Sequence changes in a minibinder against a bacterial DUF3764 protein

The starting design was a 63-residue minibinder that laid two helices against a mostly helical surface of its target, a bacterial DUF3764 domain-containing protein.

Target sequence: MTETTVLDFRLSNSFEEYRDHMNAPEQQAMFAQMGVSTFYIGVCKDDPTRATVMFQGPENVLHDVFINPETKPVVEASGHVYDGTVITRWLA

Starting binder: MKFSKEEFEKLVEEFKKFAKEYRKVKNDPKATPEEKKEAKDLLNIAQMKLVNAIYLFRKEKKQ

Folding the sequences together gives this model.
């Protein structure tokens, strides 16, 4: 069963910087190695410091990697403020 | 494969080290493109090692 993981978070950089980082081949290869892909990367129209990313992949994978505390420095290097991230999970 | 707490801590420290070095080189107006690429390559390797370890550790916890 596939799982969609939606992350809603604050940016510490510009959305363009964040988007370019997430779209870089090395970053996409890292996601693909876990069987995960991004299908939406967006910024809040009313608040440019707020972003959303939607991932699709095997059940539990993105979520369980994200919530591991050792993931925080990797996430924050992208400009994604780790603390305060809202996670929602969807099955199809 | 099983990861100890010490192995994870080492991978985190290596990632942080190379992230710091890359920020220095990226922001250094005298750094050559080759120096920037080398620093970025080292950071990418450290990131892949850490994320892969976190991914594999996730599987162990689910047993």
């Amino acid at each position: 069963m596939t799982e969609t993981t939606v992350l809603d978070f604050r940016l510490s950089n510009s959305f363009e910087e964040y988007r370019d980082h997430m779209n870089a081949p090395e970053q996409q290869a890292m996601f693909a190695q876990m069987g995960v892909s991004t299908f939406y990367i967006g910024v809040c129209k009313d608040d440019p410091t707020r972003a959303t990313v939607m991932f699709q992949g095997p059940e539990n994978v993105l979520h369980d990697v994200f919530i591991n505390p050792e993931t925080k420095p990797v996430v924050e290097a992208s400009g994604h403020v780790y603390d305060g991230t809202v996670i929602t999970r969807w099955l199809a | 494969m099983k990861f100890s707490k010490e192995e994870f801590e080492k991978l985190v420290e290596e990632f942080k080290k190379f992230a710091k070095e890359y920020r220095k080189v990226k922001n250094d107006p005298k750094a050559t493109p080759e120096e920037k690429k080398e620093a970025k390559d080292l950071l990418n390797i450290a990131q892949m090692k850490l994320v892969n370890a976190i991914y594999l550790f996730r599987k162990e916890k689910k047993q």

The binder's second helix made most of the contacts. Its Q47, M48, L50 and V51 covered a hydrophobic patch formed by target M30, M34 and V74, and Q47 also hydrogen-bonded to target Q27. Further along, I54 and Y55 met target V65, and K62 formed a salt bridge with target D64. The first helix lay along target E70, P73, V74 and A77.

Nothing here was measured: structures were predicted, and changes in binding reflect how a model rated each interface.

The first mutant, F15V+K16W, sent computed binding sharply down. Binder F15 had rested on target P73, V74 and A77, and K16 on P73. The mutant could not be placed reliably, perhaps because valine lacks the reach of the aromatic ring.

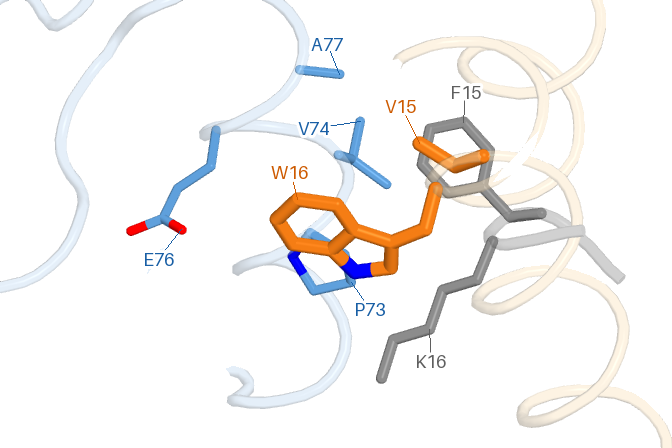
F15V+K16W near target P73, V74, E76 and A77, with old side chains gray, new ones orange and target residues blue. Dashes in these pictures mark polar contacts in a single prediction; only those that persist from model to model count as bonds in the text.

With I54V+R58P, computed binding also fell steeply. Binder I54 had nestled among target V65, N68, E70 and T71, while R58 lay against V61 and D64. No dependable pose emerged. Valine offers less surface and proline disrupts helices, so either could have contributed.

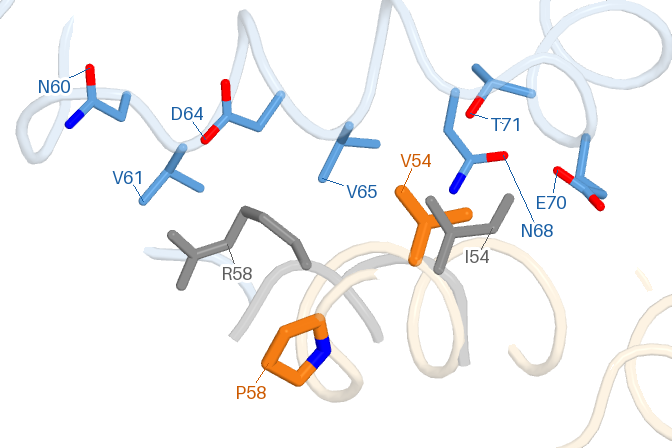
I54V+R58P laid onto the parent's pose, near target V61, D64, V65, N68, E70 and T71.

M48H+I54Q lowered computed binding greatly and left the binder's placement uncertain. Both mutations made hydrophobic side chains more polar, which may have suited their former partners, target M30 and V65, poorly.

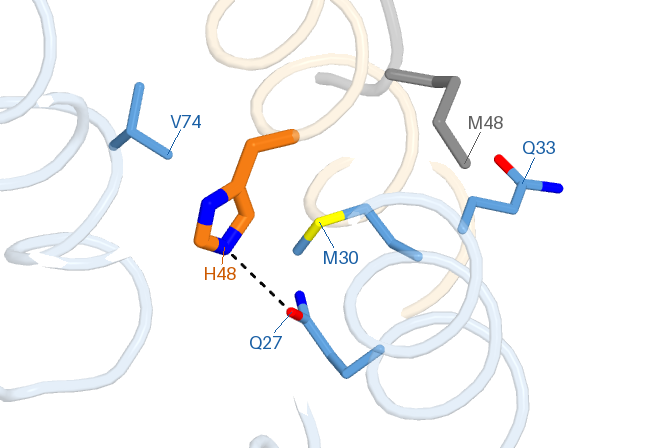
M48H beside target Q27, M30, Q33 and V74.

Computed binding went down with F15Y+L50I. Both original residues had touched target V74, but the binder now sat differently and neither replacement held a steady contact, conservative though the changes looked.

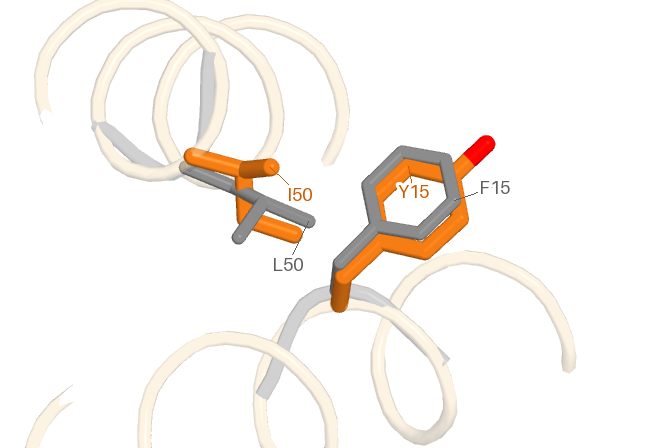
F15Y+L50I, with the parent binder laid onto the new pose.

A19Y+V51M+K62R brought a large drop in computed binding. Binder A19 had had no steady partner, V51 had sat against target M30, M34 and V74, and K62 had paired with D64. Without a trustworthy pose, the contacts could not explain the drop.

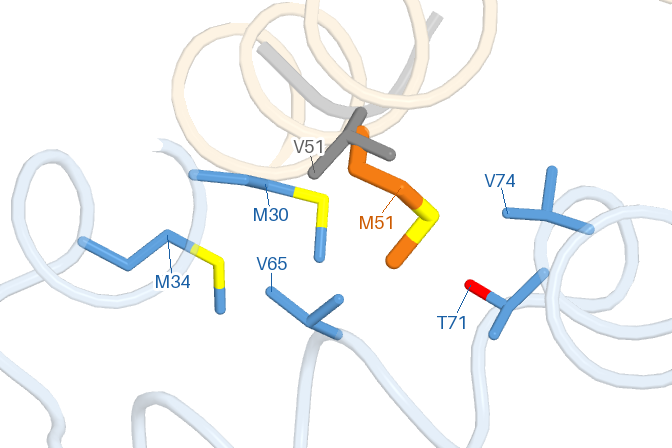
V51M among target M30, M34, V65, T71 and V74.

For K16R+Y55W+R58Y, computed binding went far down. Binder Y55 had lain on target M34, V61 and V65, sharing V61 with R58, while K16 touched P73. The prediction settled on no clear arrangement; two bulky rings a helical turn apart may have been hard to accommodate.

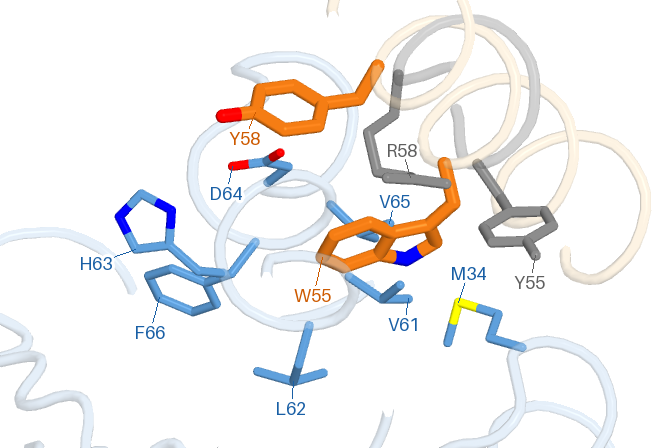
Y55W+R58Y laid onto the parent's pose, near target M34, V61, D64 and V65.

E9K+Y55F raised computed binding and became the parent sequence, the base for further mutations. Binder position 9 had no steady target contact before or after, while F55 kept tyrosine's partners, target M34, V61 and V65. Removing a hydroxyl plausibly suited these nonpolar neighbors, although the charge reversal at position 9 could also have mattered.

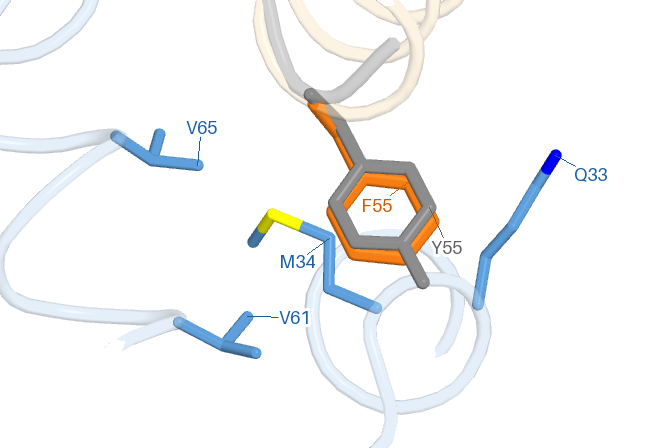
Y55F beside target Q33, M34, V61 and V65.

Computed binding went up with F8V+A19Y+N52T, and all three were carried forward. Binder V8 still touched target E70, and Y19 reached target A77, which the small alanine had not. T52 preserved asparagine's hydrogen bond to target Q33 and also packed against it. The added packing may have outweighed a contact lost between binder R58 and target D64.

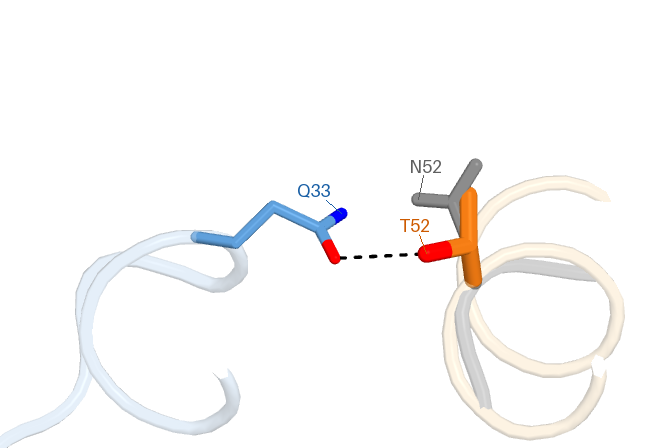
N52T next to target Q33.

V51M+R58T increased computed binding and joined the parent sequence. The longer, flexible M51 kept target M30 and V74 and exchanged M34 for T71, while binder position 58 switched from target V61 to D64. V51M had earlier been part of a steep loss, so its value probably depended on the accompanying residues, or was masked by them.

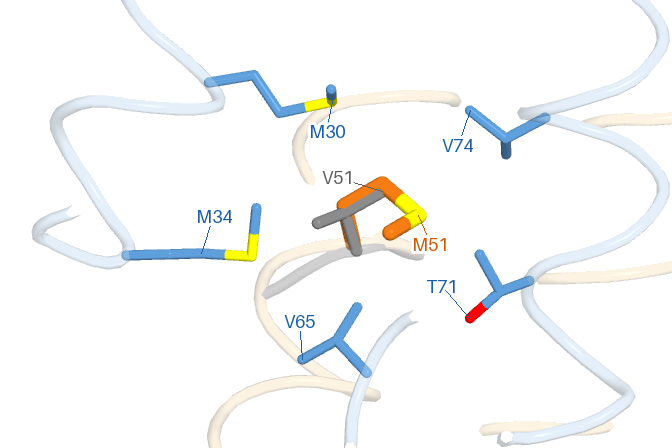
V51M with target M30, M34, V65, T71 and V74.

With I54L+F55L, computed binding declined. Binder L54 held target E70 and T71 but lost V65 and N68, and L55 retained only target M34. Packing on target Q33 also passed from binder T52 to M48. Both leucines were hydrophobic yet missed target V65, suggesting that shape mattered here.

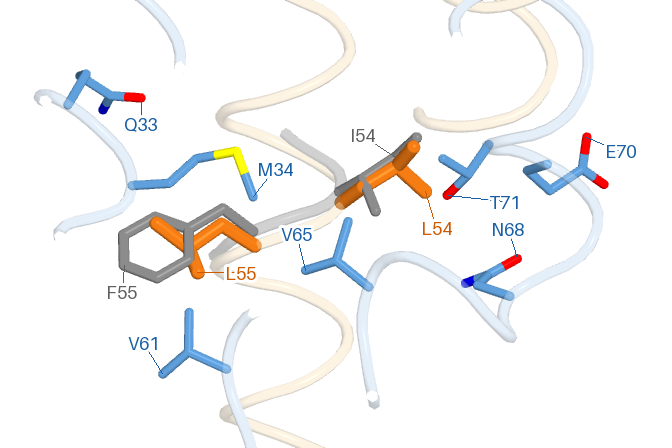
I54L+F55L near target M34, V61, V65, N68, E70 and T71.

F15P+Q47R drove computed binding far down. Binder P15 only grazed target P73 and A77. R47 kept the hydrogen bond to target Q27, added one to the backbone of V74 and reached A77, but left M30. Elsewhere, binder Y22 and K26 gained contacts, M51 lost target T71, T52 lost Q33, and binder D41 approached the like-charged target E26. The gains apparently could not offset the lost packing and a proline within a helix.

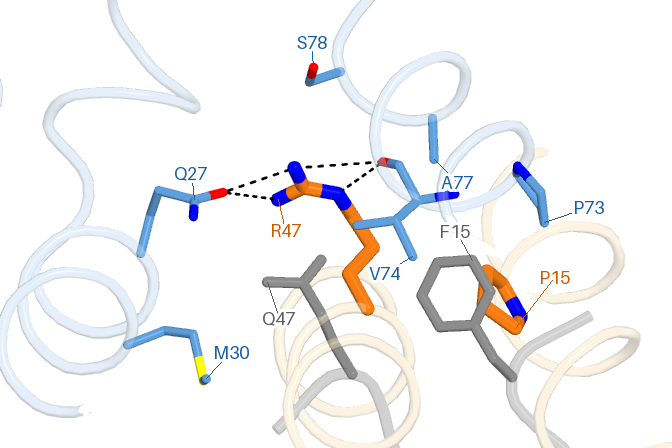
F15P+Q47R near target Q27, M30, P73, V74 and A77.

Computed binding fell for V12L+F55N. Binder L12 added target P73 to its contact with E70, whereas N55 kept target M34 and V65 but lost V61. A small polar amide was probably a poor substitute for a ring on this hydrophobic surface.

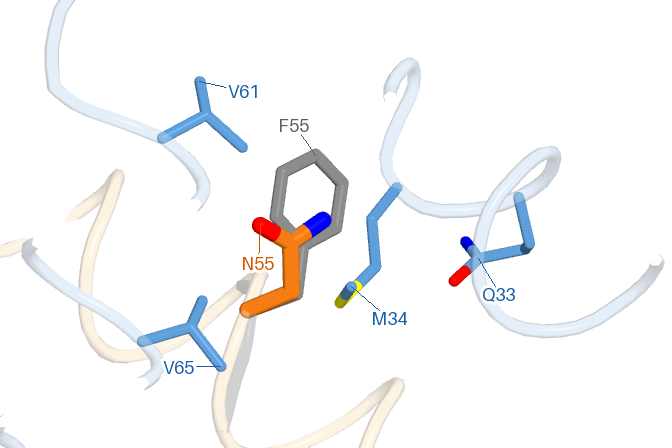
F55N beside target Q33, M34, V61 and V65.

L50M+F57L cut computed binding heavily. Binder L50 had leaned on target V74, and F57 had only brushed target N68. The mutant had no convincing pose, and those modest contacts did not account for so large a loss.

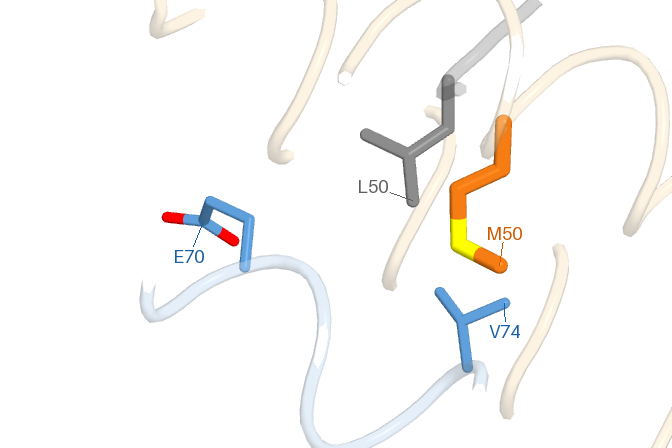
L50M near target E70 and V74.

After K16R+L50F, computed binding plunged. The original residues had touched target P73 and V74 respectively, and the new complex was too uncertain to interpret. Every replacement of binder L50 had accompanied a loss, hinting that leucine's shape fitted best, though none was tested alone.

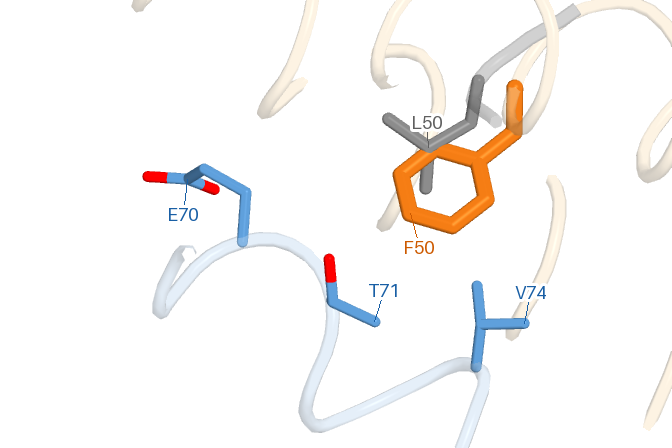
L50F near target E70, T71 and V74.

I54K+F57L took computed binding down. The binder shifted to another pose in which neither new residue steadily touched the target. A charged lysine may have been unable to reproduce isoleucine's compact fit between target V65 and T71.

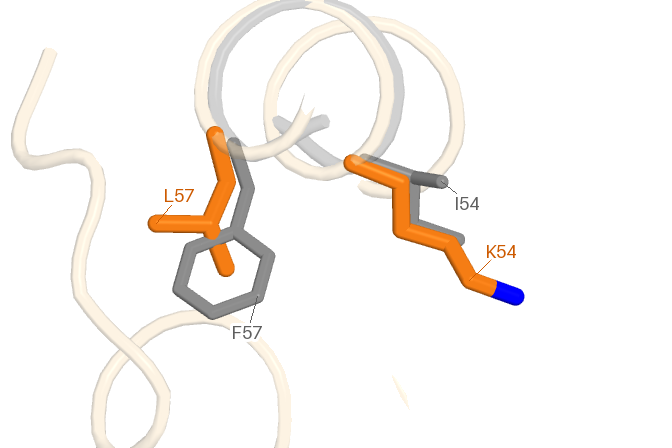
I54K+F57L, with the parent binder laid onto the new pose.

Computed binding rose with T58E+K62R, and both were kept. Binder E58 stayed against target D64 and gained a hydrogen bond to N68. R62 maintained the salt bridge to target D64 and reached N60. Meanwhile, binder M48 picked up target Q33 as T52 let go of it. The new contacts may have outweighed two like-charge approaches, binder E58 to target D64 and binder R62 to target R89.

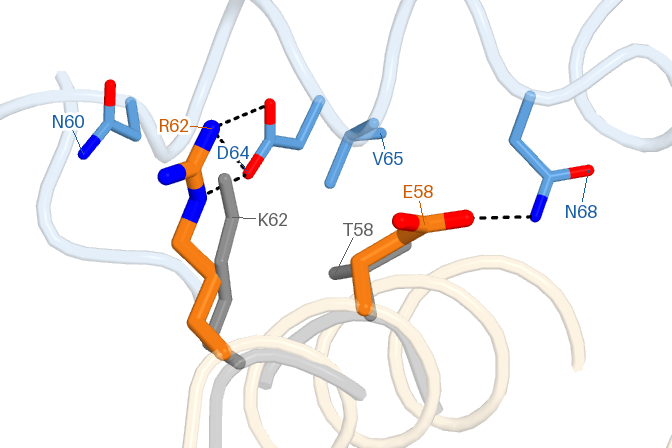
T58E+K62R beside target N60, D64, V65 and N68.

That mutant was the best design overall, with computed binding far above the start. It carried F8V+E9K+A19Y+V51M+N52T+Y55F+R58E+K62R, and its interface was predicted with confidence.

Final binder: MKFSKEEVKKLVEEFKKFYKEYRKVKNDPKATPEEKKEAKDLLNIAQMKLMTAIFLFEKEKRQ

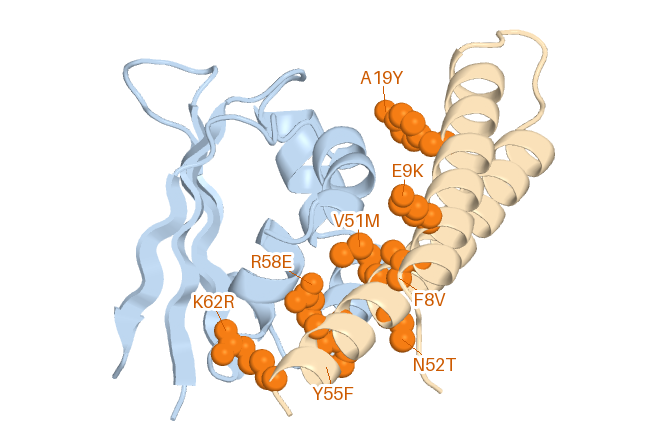
The final complex, with the target pale blue, the binder pale orange and side chains that differ from the start as orange spheres.

For this target, the predictions favored a closely fitted hydrophobic center. That meant phenylalanine at binder position 15 over target P73, V74 and A77, leucine at 50 on V74, methionines at 48 and 51 on M30, isoleucine at 54 between V65 and T71, and phenylalanine at 55 against M34 and V61. Around that center, they favored tyrosine at 19 reaching target A77, glutamine at 47 and glutamate at 58 hydrogen-bonding to target Q27 and N68, and a positive side chain at 62 for target D64.

The predictions disfavored mutants with proline in either helix, polar or reshaped side chains at 54, smaller nonaromatic ones at 55, or replacements for F15 and L50. Because mutations always came in groups, each of these preferences remains an inference from combinations.